# Antibody Fv recognition of acetolactate synthase

The target was acetolactate synthase, or possibly one domain of it: MTCDLELRDFRSIARIVNLAHRFNCRCTRVDATATDDTTTAMFAFDGPALALSRLRAQIDRLMLYEERLTRPPS

The starting Fv, numbered sequentially along each of VH and VL, was: VH: QVQLQQSGAELVKPGASVKLSCTPSGFTSPPFAFQWVKQRPEQGLEWIGRIVLVLGSTKYDPKFQGKATITADTSSNTAYLQLSSLTSEDTAVYYCASDDAETPLALQFDYWGQGTTVTVSS VL: DIEMTQSPSSLGVSVGEKVTMSCKSSQNLFNSRVGKDLLAWYQQKPGQSPKLLIYWASTRDSGVPDRFTGTGSGTDFTLTISSVKAEDLAVYYCQQLYSKLFTFGAGTKLELK

Here is the predicted structure of the unmutated complex.
């Protein structure tokens, strides 16, 4: 499973990776680029299909709470 | 037997601070967010703010900026509400609430603690 | 921020009557990512903590009796109790979860005549 996120800072990357581990998923790749205002990151996660589905739901819930934690356009 | 266990009643003097706690038990997964709600005697519910556990990020109603501080301990999944510079206006029951972490895209307050009464008196 | 207006503030009823109460928001509560109106209803009986009844405007929480029905969309929402029981005496609160600053209505108090 892959997802692209616009994050406030690099600290949020570690928190997303930790979230994945709590749901028995493994982060296999992170590509991140920071600017002055934002950090854009692509994450790749691996795990059982049910665990990946639960992780996806949690990431989507984060986007409902956090205005700056969004998918990039496209 | 899913429950949010809140700390005991507090009797405090004006100008003091108090720190309330909220600990989940019986949850399959830790709550995604903890919410704090104030209810003055014979009054309605006021949302104070929340903490999103995974990010440690907080949000407060502007009325409680500078009054309330919400924190959490991720090792115990315990949320805290600190109230500073207490006045008689702070006399209320304080509830913690949480989501069901297993329900996708849900923000509503599925579980509520028993409430903690804070009484501010001379 | 979003203001929530509940009416009436109190309501006297007899057991077995149908009851409706209104909740209006100052802004549309429909979230396209969720595909739902982000509105919840809570029941608070005297001396008790609030209890979730309805979320997403019309979805009953597990264990909530069928006599409780949430309807409405956008800015206008209604909670209906089809046949009131004595155990339904409570204050009912609506809450918007659309904005980052969650807000409750002032409540509708249900009393027996």
């Amino acid at each position: 499973m892959t997802c692209d996120l616009e994050l406030r800072d690099f600290r949020s990357i570690a928190r997303i990776v930790n979230l994945a581990h709590r749901f028995n998923c493994r982060c296999t790749r992170v590509d991140a680029t920071a600017t002055d205002d934002t950090t854009t990151a692509m994450f790749a996660f691996d795990g059982p299909a049910l665990a990946l589905s639960r992780l996806r739901a949690q990431i989507d819930r984060l986007m409902l709470y956090e205005e700056r934690l969004t998918r990039p356009p496209s | 037997q899913v429950q949010l266990q809140q700390s005991g009643a507090e009797l405090v003097k004006p100008g003091a601070s108090v720190k309330l706690s909220c600990t989940p038990s019986g949850f399959t997964s830790p709550p995604f967010a903890f919410q704090w709600v104030k209810q003055r005697p014979e009054q309605g519910l006021e949302w104070i703010g929340r903490i999103v556990l995974v990010l440690g990020s907080t949000k407060y109603d502007p009325k409680f900026q500078g009054k309330a501080t919400i924190t959490a301990d991720t090792s115990s999944n315990t949320a805290y509400l600190q109230l500073s510079s207490l006045t008689s206006e702070d006399t209320a029951v304080y509830y913690c609430a949480s989501d069901d972490a297993e329900t996708p895209l849900a923000l509503q307050f599925d579980y509520w603690g028993q409430g903690t009464t804070v009484t501010v008196s001379s | 921020d979003i203001e929530m207006t509940q009416s009436p503030s109190s309501l006297g009823v007899s057991v077995g009557e149908k009851v409706t109460m209104s909740c209006k928001s100052s802004q549309n509560l429909f979230n396209s990512r969720v595909g739902k109106d982000l509105l919840a209803w809570y029941q608070q009986k005297p001396g008790q903590s609030p209890k979730l009844l309805i979320y997403w405007a019309s979805t009953r929480d597990s264990g909530v009796p069928d006599r409780f029905t949430g309807t409405g969309s956008g800015t206008d929402f209604t909670l209906t109790i089809s046949s009131v029981k004595a155990e339904d005496l409570a204050v009912y609160y609506c809450q918007q979860l659309y904005s980052k600053l969650f807000t409750f209505g002032a409540g509708t108090k249900l009393e027996l005549k």

Nothing described here was measured; every structure and every effect on binding is a computed prediction.

## 1. VH A101D and VL K100D

With VH A101D and VL K100D, the Fv was predicted to bind about as well as its parent, the starting design. In CDR-H3, position 101 lost its backbone hydrogen bond to target Q58. In CDR-L3, position 100 exchanged packing against target Y65 and E67 for a salt bridge with target R68. The pose shifted, with gains and losses that apparently balanced, and the parent was kept.

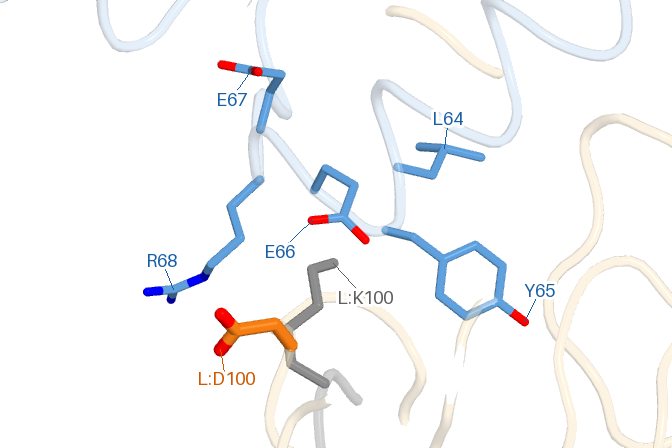
VL K100D beside target L64 through R68, with the old side chain gray, the new one orange and target residues blue. Throughout, dashed lines are the polar contacts of just the one model drawn; the description keeps to bonds found in a majority of the models.

## 2. VH E102M

The predicted change in binding for VH E102M was negligible. The CDR-H3 glutamate had formed a salt bridge with target R54, whereas the uncharged methionine only grazed target R54 and R61. The bridge therefore seemed to contribute little. The mutation was not retained.

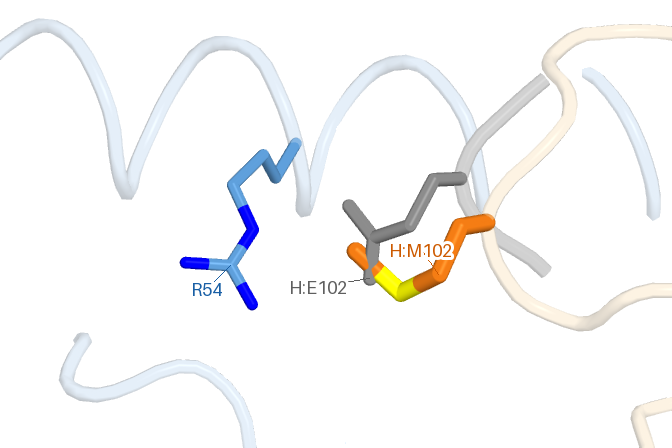
VH E102M near target R54.

## 3. VH P30M and VH A106Y

VH P30M with VH A106Y was classed as affinity-neutral in the prediction. In CDR-H1, proline had brushed target R22, and methionine found no lasting partner. In CDR-H3, tyrosine preserved alanine's backbone hydrogen bond to target R61, which needs no particular side chain. Neither larger residue added a contact, and the parent stood.

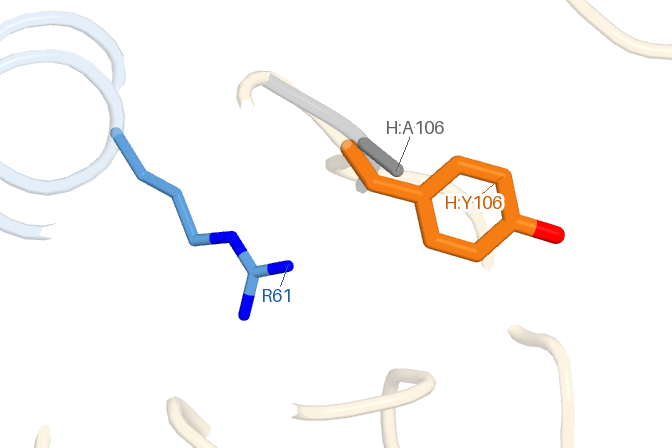
VH A106Y near target R61.

## 4. VH G56L and VH A101P

The predicted outcome for VH G56L with VH A101P, relative to the parent, was a gain. Glycine in CDR-H2 had scarcely reached target R15, but leucine packed against it; an arginine's aliphatic stem can serve as a hydrophobic surface. Proline in CDR-H3 gave up the backbone hydrogen bond to target Q58, though it may have stiffened the loop. The links from VH L55 to target R15 and from VH E102 to target R54 also lapsed. Neither mutation could be credited alone, and both entered the new parent.

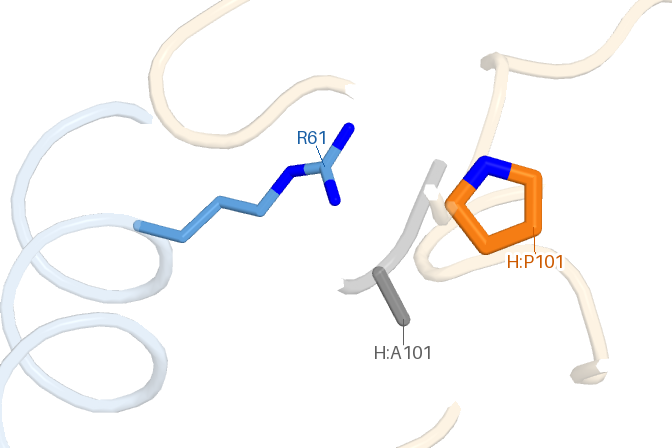
VH A101P near target R61.

## 5. VH L107F and VL R33Y

With VH L107F and VL R33Y, the modelled grip on the target loosened. Phenylalanine in CDR-H3 kept leucine's contacts with target L64 and Y65 and added R61. In CDR-L1, arginine had rested on target M63, while tyrosine hydrogen-bonded to target D60 and spread over L64 and the C-terminal tail. However, VH L105 and VL V34 came off target L64, and VH A33 came off target Y65. The new contacts may have displaced more useful ones, and the pair was dropped.

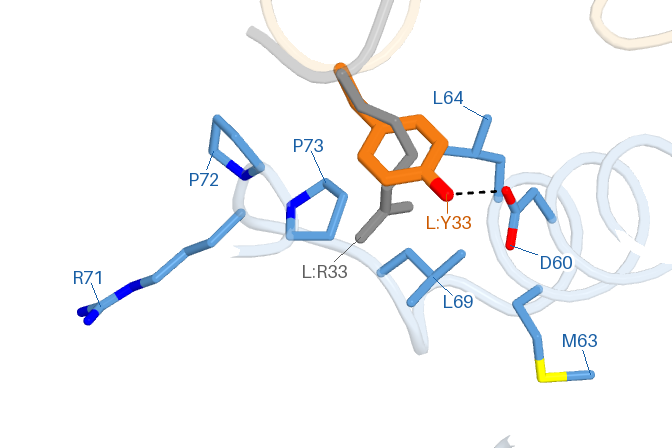
VL R33Y with target D60, M63, L64, L69 and R71 through P73.

## 6. VH L55D

When VH L55D was made, the Fv was predicted to bind less well. The CDR-H2 leucine had lain against target S12, I16, L62 and E66. Aspartate formed a salt bridge with target R15 instead, the pose moved, and neighbouring VH V54 and VH L56 lost packing. An ion pair seemed a poor substitute for covering this largely nonpolar patch, and leucine stayed.

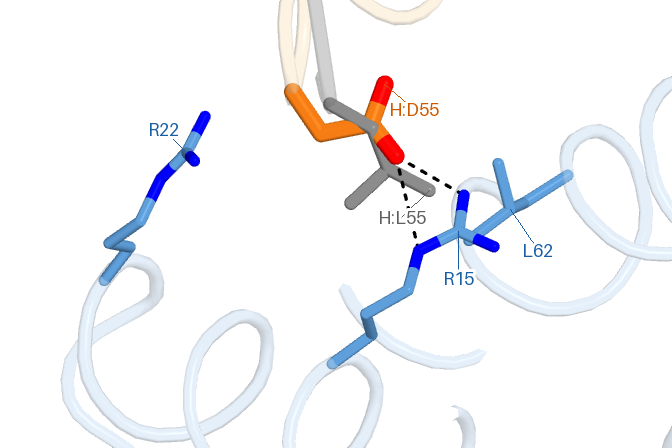
VH L55D with target R15, R22 and L62, the old binder overlaid on the new pose.

## 7. VH L107Y

The computed change in binding for VH L107Y was a decrease. Tyrosine reached target R61 in addition to leucine's partners, L64 and Y65. Meanwhile, VH D100 lost its backbone hydrogen bond to target R61, and both VH L105 and VL K100 lost contacts with target L64. The hydroxyl-bearing ring may have unsettled its neighbours. The parent was unchanged.

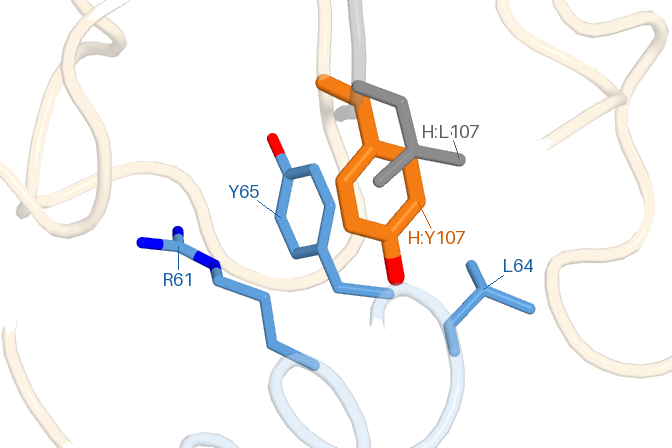
VH L107Y with target R61, L64 and Y65.

## 8. VL R33Y

On its own, VL R33Y was predicted to be affinity-reducing. Tyrosine kept arginine's packing on target M63 and again hydrogen-bonded to target D60. The pose shifted, however, costing CDR-H2 its packing on target S12, R15 and L62. A local gain had apparently been paid for elsewhere, which suggested that this mutation could account for the loss in trial 5. It was set aside.

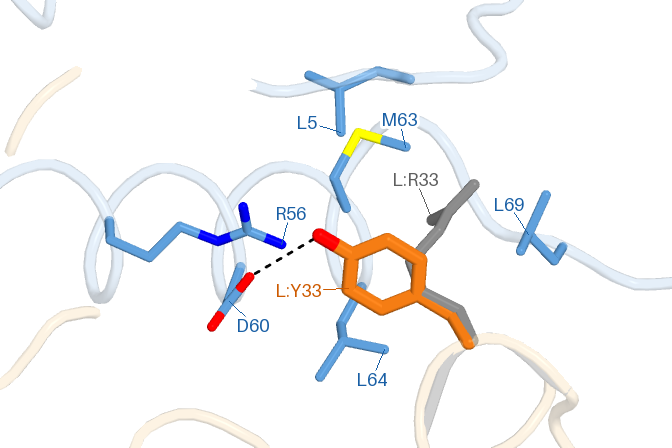
VL R33Y with nearby target residues including D60, M63 and L64, the old binder overlaid on the new pose.

## 9. VH A33L

Against the parent, the predicted outcome for VH A33L was a large loss. Both alanine and leucine at this CDR-H1 position touched target Y65. With leucine, though, VH R50 no longer packed on that ring, and VH L55 left target S12 and L62. The space beside the tyrosine was probably too tight for the added bulk. Alanine was kept.

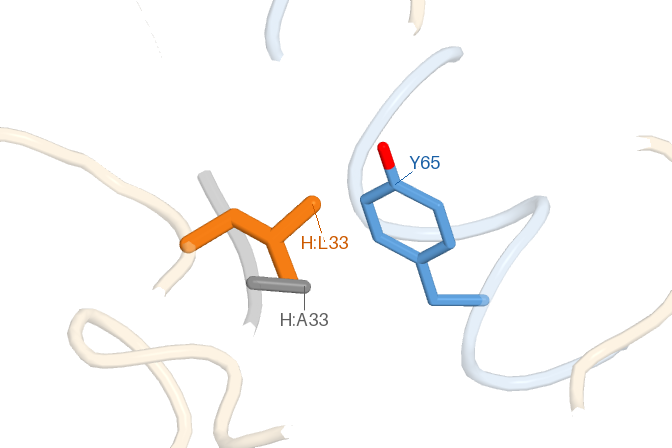
VH A33L against target Y65.

## 10. VH P31D

The predicted grip of the VH P31D variant tightened. Proline in CDR-H1 had made no stable contact, whereas aspartate formed a salt bridge with target R22 and a backbone hydrogen bond to target R61. VH F32 relinquished its packing on target R61, L62 and Y65, but CDR-H3 gained contacts, including a hydrogen bond from VH D99 to target Y65. An acid plausibly suited this arginine-rich surface, and here it replaced an idle side chain. This variant became the parent.

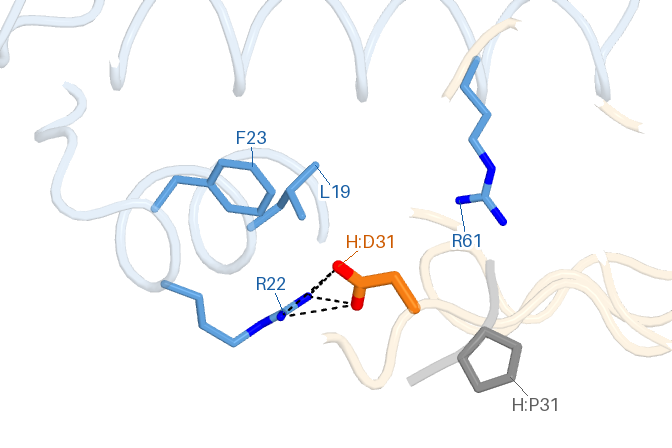
VH P31D with target L19, R22, F23 and R61, the old binder overlaid on the new pose.

## 11. VH L107V

With VH L107V in place, the Fv was expected to bind more weakly. Valine still touched target L64 and Y65, but VH P104 lost its packing on target R61, and VL R33 came close to the like-charged target R71. The shorter side chain may have filled the site less completely, allowing its surroundings to rearrange. Leucine remained.

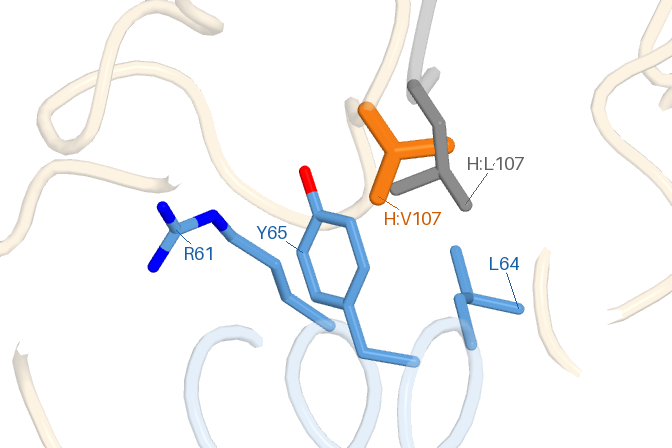
VH L107V with target R61, L64 and Y65.

## 12. VH V54E

For VH V54E, the predicted change in binding was a decrease. Valine in CDR-H2 had packed on target L19 and L62. Glutamate kept the latter contact and formed a salt bridge with target R61, but abandoned L19. As at VH position 55, the cost of putting a charge against nonpolar surface probably exceeded the return from an ion pair. The mutation was discarded.

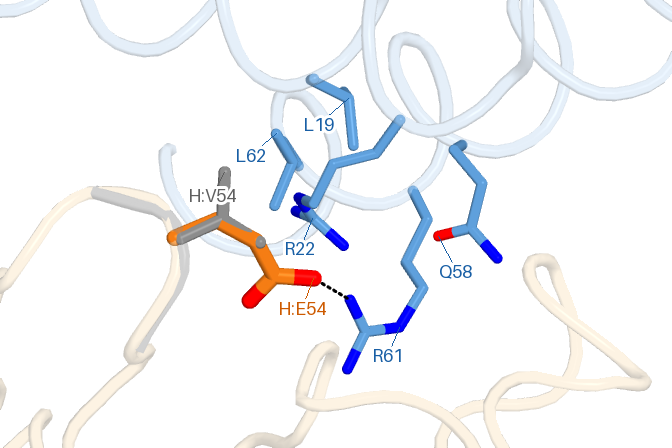
VH V54E with target L19, R22, Q58, R61 and L62.

## 13. VH L55S and VH D99S

VH L55S with VH D99S was predicted to be strongly affinity-reducing. Serine 55 lost leucine's packing on target L62 and E66 and its backbone hydrogen bond to target R15. Serine 99, in CDR-H3, lost aspartate's salt bridge with target R61 and hydrogen bond to target Y65. The links from VH D31 to target R22 and R61 disappeared too. Both serines seemed too small to do the work of the original residues, although their shares of the loss could not be separated. Neither was retained.

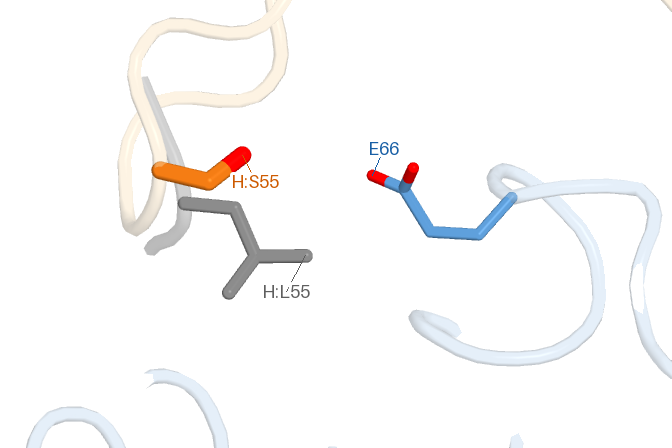
VH L55S near target E66, the old binder overlaid on the new pose.

## 14. VH L105Y

Compared with the parent, VH L105Y was a wash in predicted binding. Leucine in CDR-H3 had packed on target D60. Tyrosine did likewise, hydrogen-bonded to it and reached target A57, while VH E102 recovered its bridge to target R54. The contacts did not explain why these additions brought no benefit. The parent was kept.

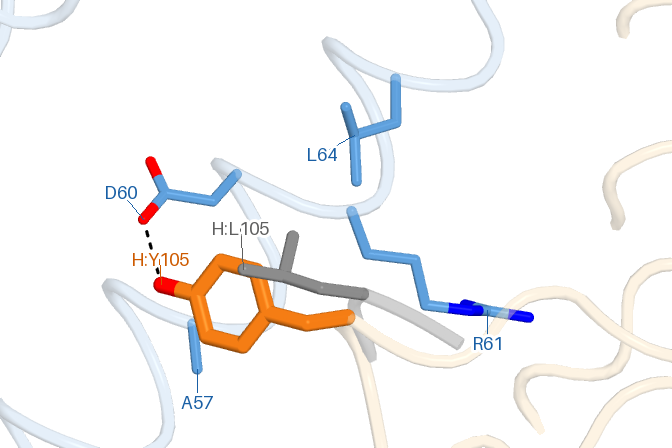
VH L105Y with target A57, D60, R61 and L64.

## 15. VH V52L

VH V52L tightened the modelled grip on the target. Valine in CDR-H2 had packed only on target Y65; leucine extended to E66 as well, and VH R50 gained a salt bridge with that glutamate. The extra carbon seemed to fill available space while preserving nonpolar contact with the ring. The mutation was carried into the new parent.

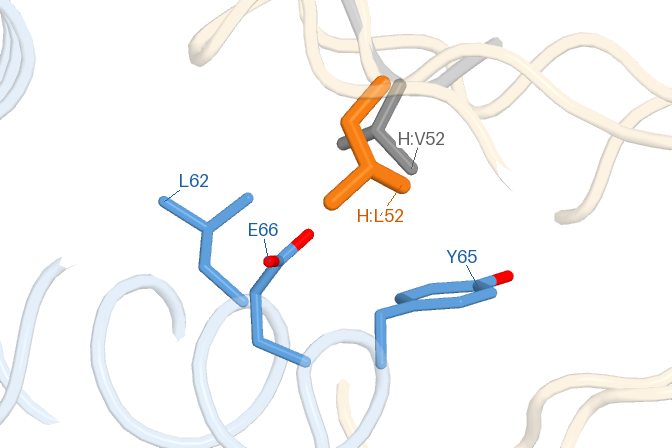
VH V52L with target L62, Y65 and E66.

## 16. VH L107F

When VH L107F was made alone, the Fv was predicted to bind about equally well. Phenylalanine added target R61 to leucine's contacts with L64 and Y65, and nothing was lost elsewhere. Since tyrosine and valine had both fared worse, albeit in earlier parents, the site seemed to prefer a fully nonpolar side chain at least as large as leucine. The parent kept its leucine.

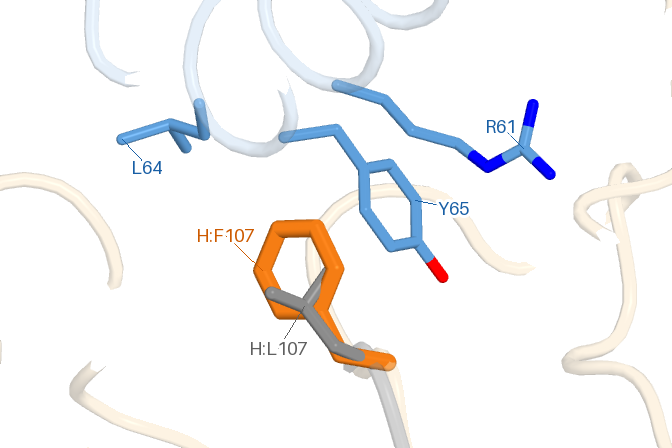
VH L107F with target R61, L64 and Y65.

## 17. VH L55Q and VH D99G

The predicted change in binding for VH L55Q with VH D99G was a large decrease. Glutamine left leucine's site at target R15, I16, L62 and E66 for target L7 and the backbone of R8. Glycine could not replace aspartate's bonds to target R61 and Y65. The pose shifted, breaking the bridges from VH D31 to target R22 and from VH R50 to target E66. Removing a hydrophobic anchor and a charged one together probably caused the loss, and both mutations were dropped.

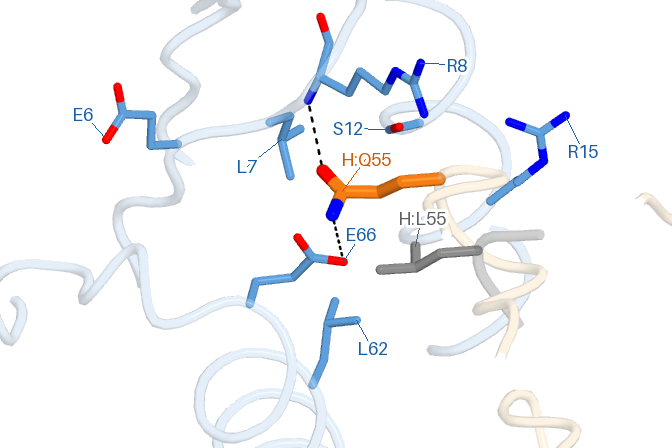
VH L55Q with nearby target residues including L7, R8, R15, L62 and E66.

## 18. VL R33L

VL R33L was affinity-neutral in the prediction. In this parent the CDR-L1 arginine only skimmed target D60, M63, L64, R68 and T70, and leucine made glancing contact with L64 alone. Arginine thus seemed dispensable, so the earlier penalty for tyrosine more likely came from the added ring than from the missing charge. The mutation was not retained.

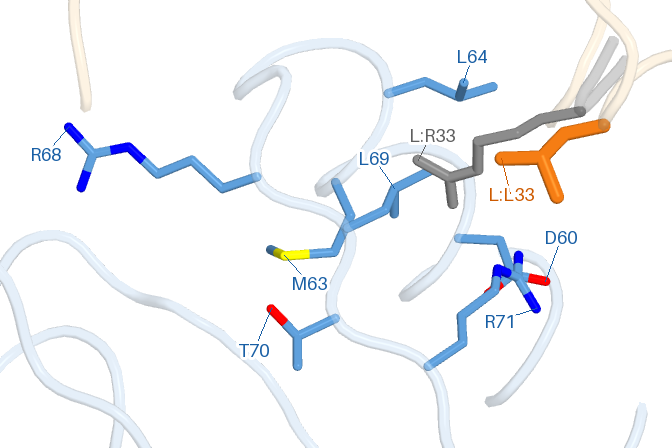
VL R33L with nearby target residues including D60, M63, L64, R68 and T70.

## The final design and the target's preferences

The best design was the variant from trial 15, carrying VH P31D, VH V52L, VH G56L and VH A101P. It was predicted to bind far better than the starting Fv, with a confidently modelled interface.

Its sequences were: VH: QVQLQQSGAELVKPGASVKLSCTPSGFTSPDFAFQWVKQRPEQGLEWIGRILLVLLSTKYDPKFQGKATITADTSSNTAYLQLSSLTSEDTAVYYCASDDPETPLALQFDYWGQGTTVTVSS VL: DIEMTQSPSSLGVSVGEKVTMSCKSSQNLFNSRVGKDLLAWYQQKPGQSPKLLIYWASTRDSGVPDRFTGTGSGTDFTLTISSVKAEDLAVYYCQQLYSKLFTFGAGTKLELK

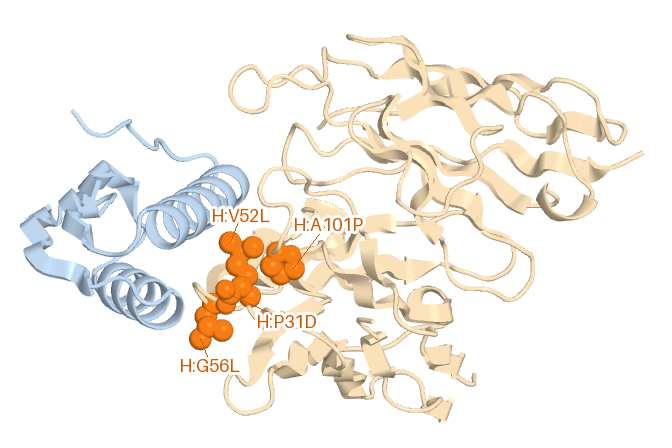
The final complex, with the target pale blue, the Fv pale orange and side chains that differ from the start shown as orange spheres.

The predictions favored close nonpolar packing around the target's helical L64 and Y65, with a small residue at VH 33, leucine at VH 52, and leucine or phenylalanine at VH 107. VL V34, VL K100 and VL F102 completed that enclosure. They also favored hydrophobic VH V54 and VH L55 over target I16, L19 and L62. VH L56, packed on target R15, was supported only jointly with VH P101.

Charges were favored where they complemented this packing: VH D31 against target R22, VH R50 against target E66, and VH D99 against target R61 and Y65, although VH D99 was only ever replaced together with VH L55.

The predictions disfavored acids at VH 54 and VH 55 even when they formed salt bridges, leucine at VH 33, valine or tyrosine at VH 107, and tyrosine at VL 33. Above all, they disfavored crowding target Y65 at VH 33 and removing VH L55 and VH D99 together.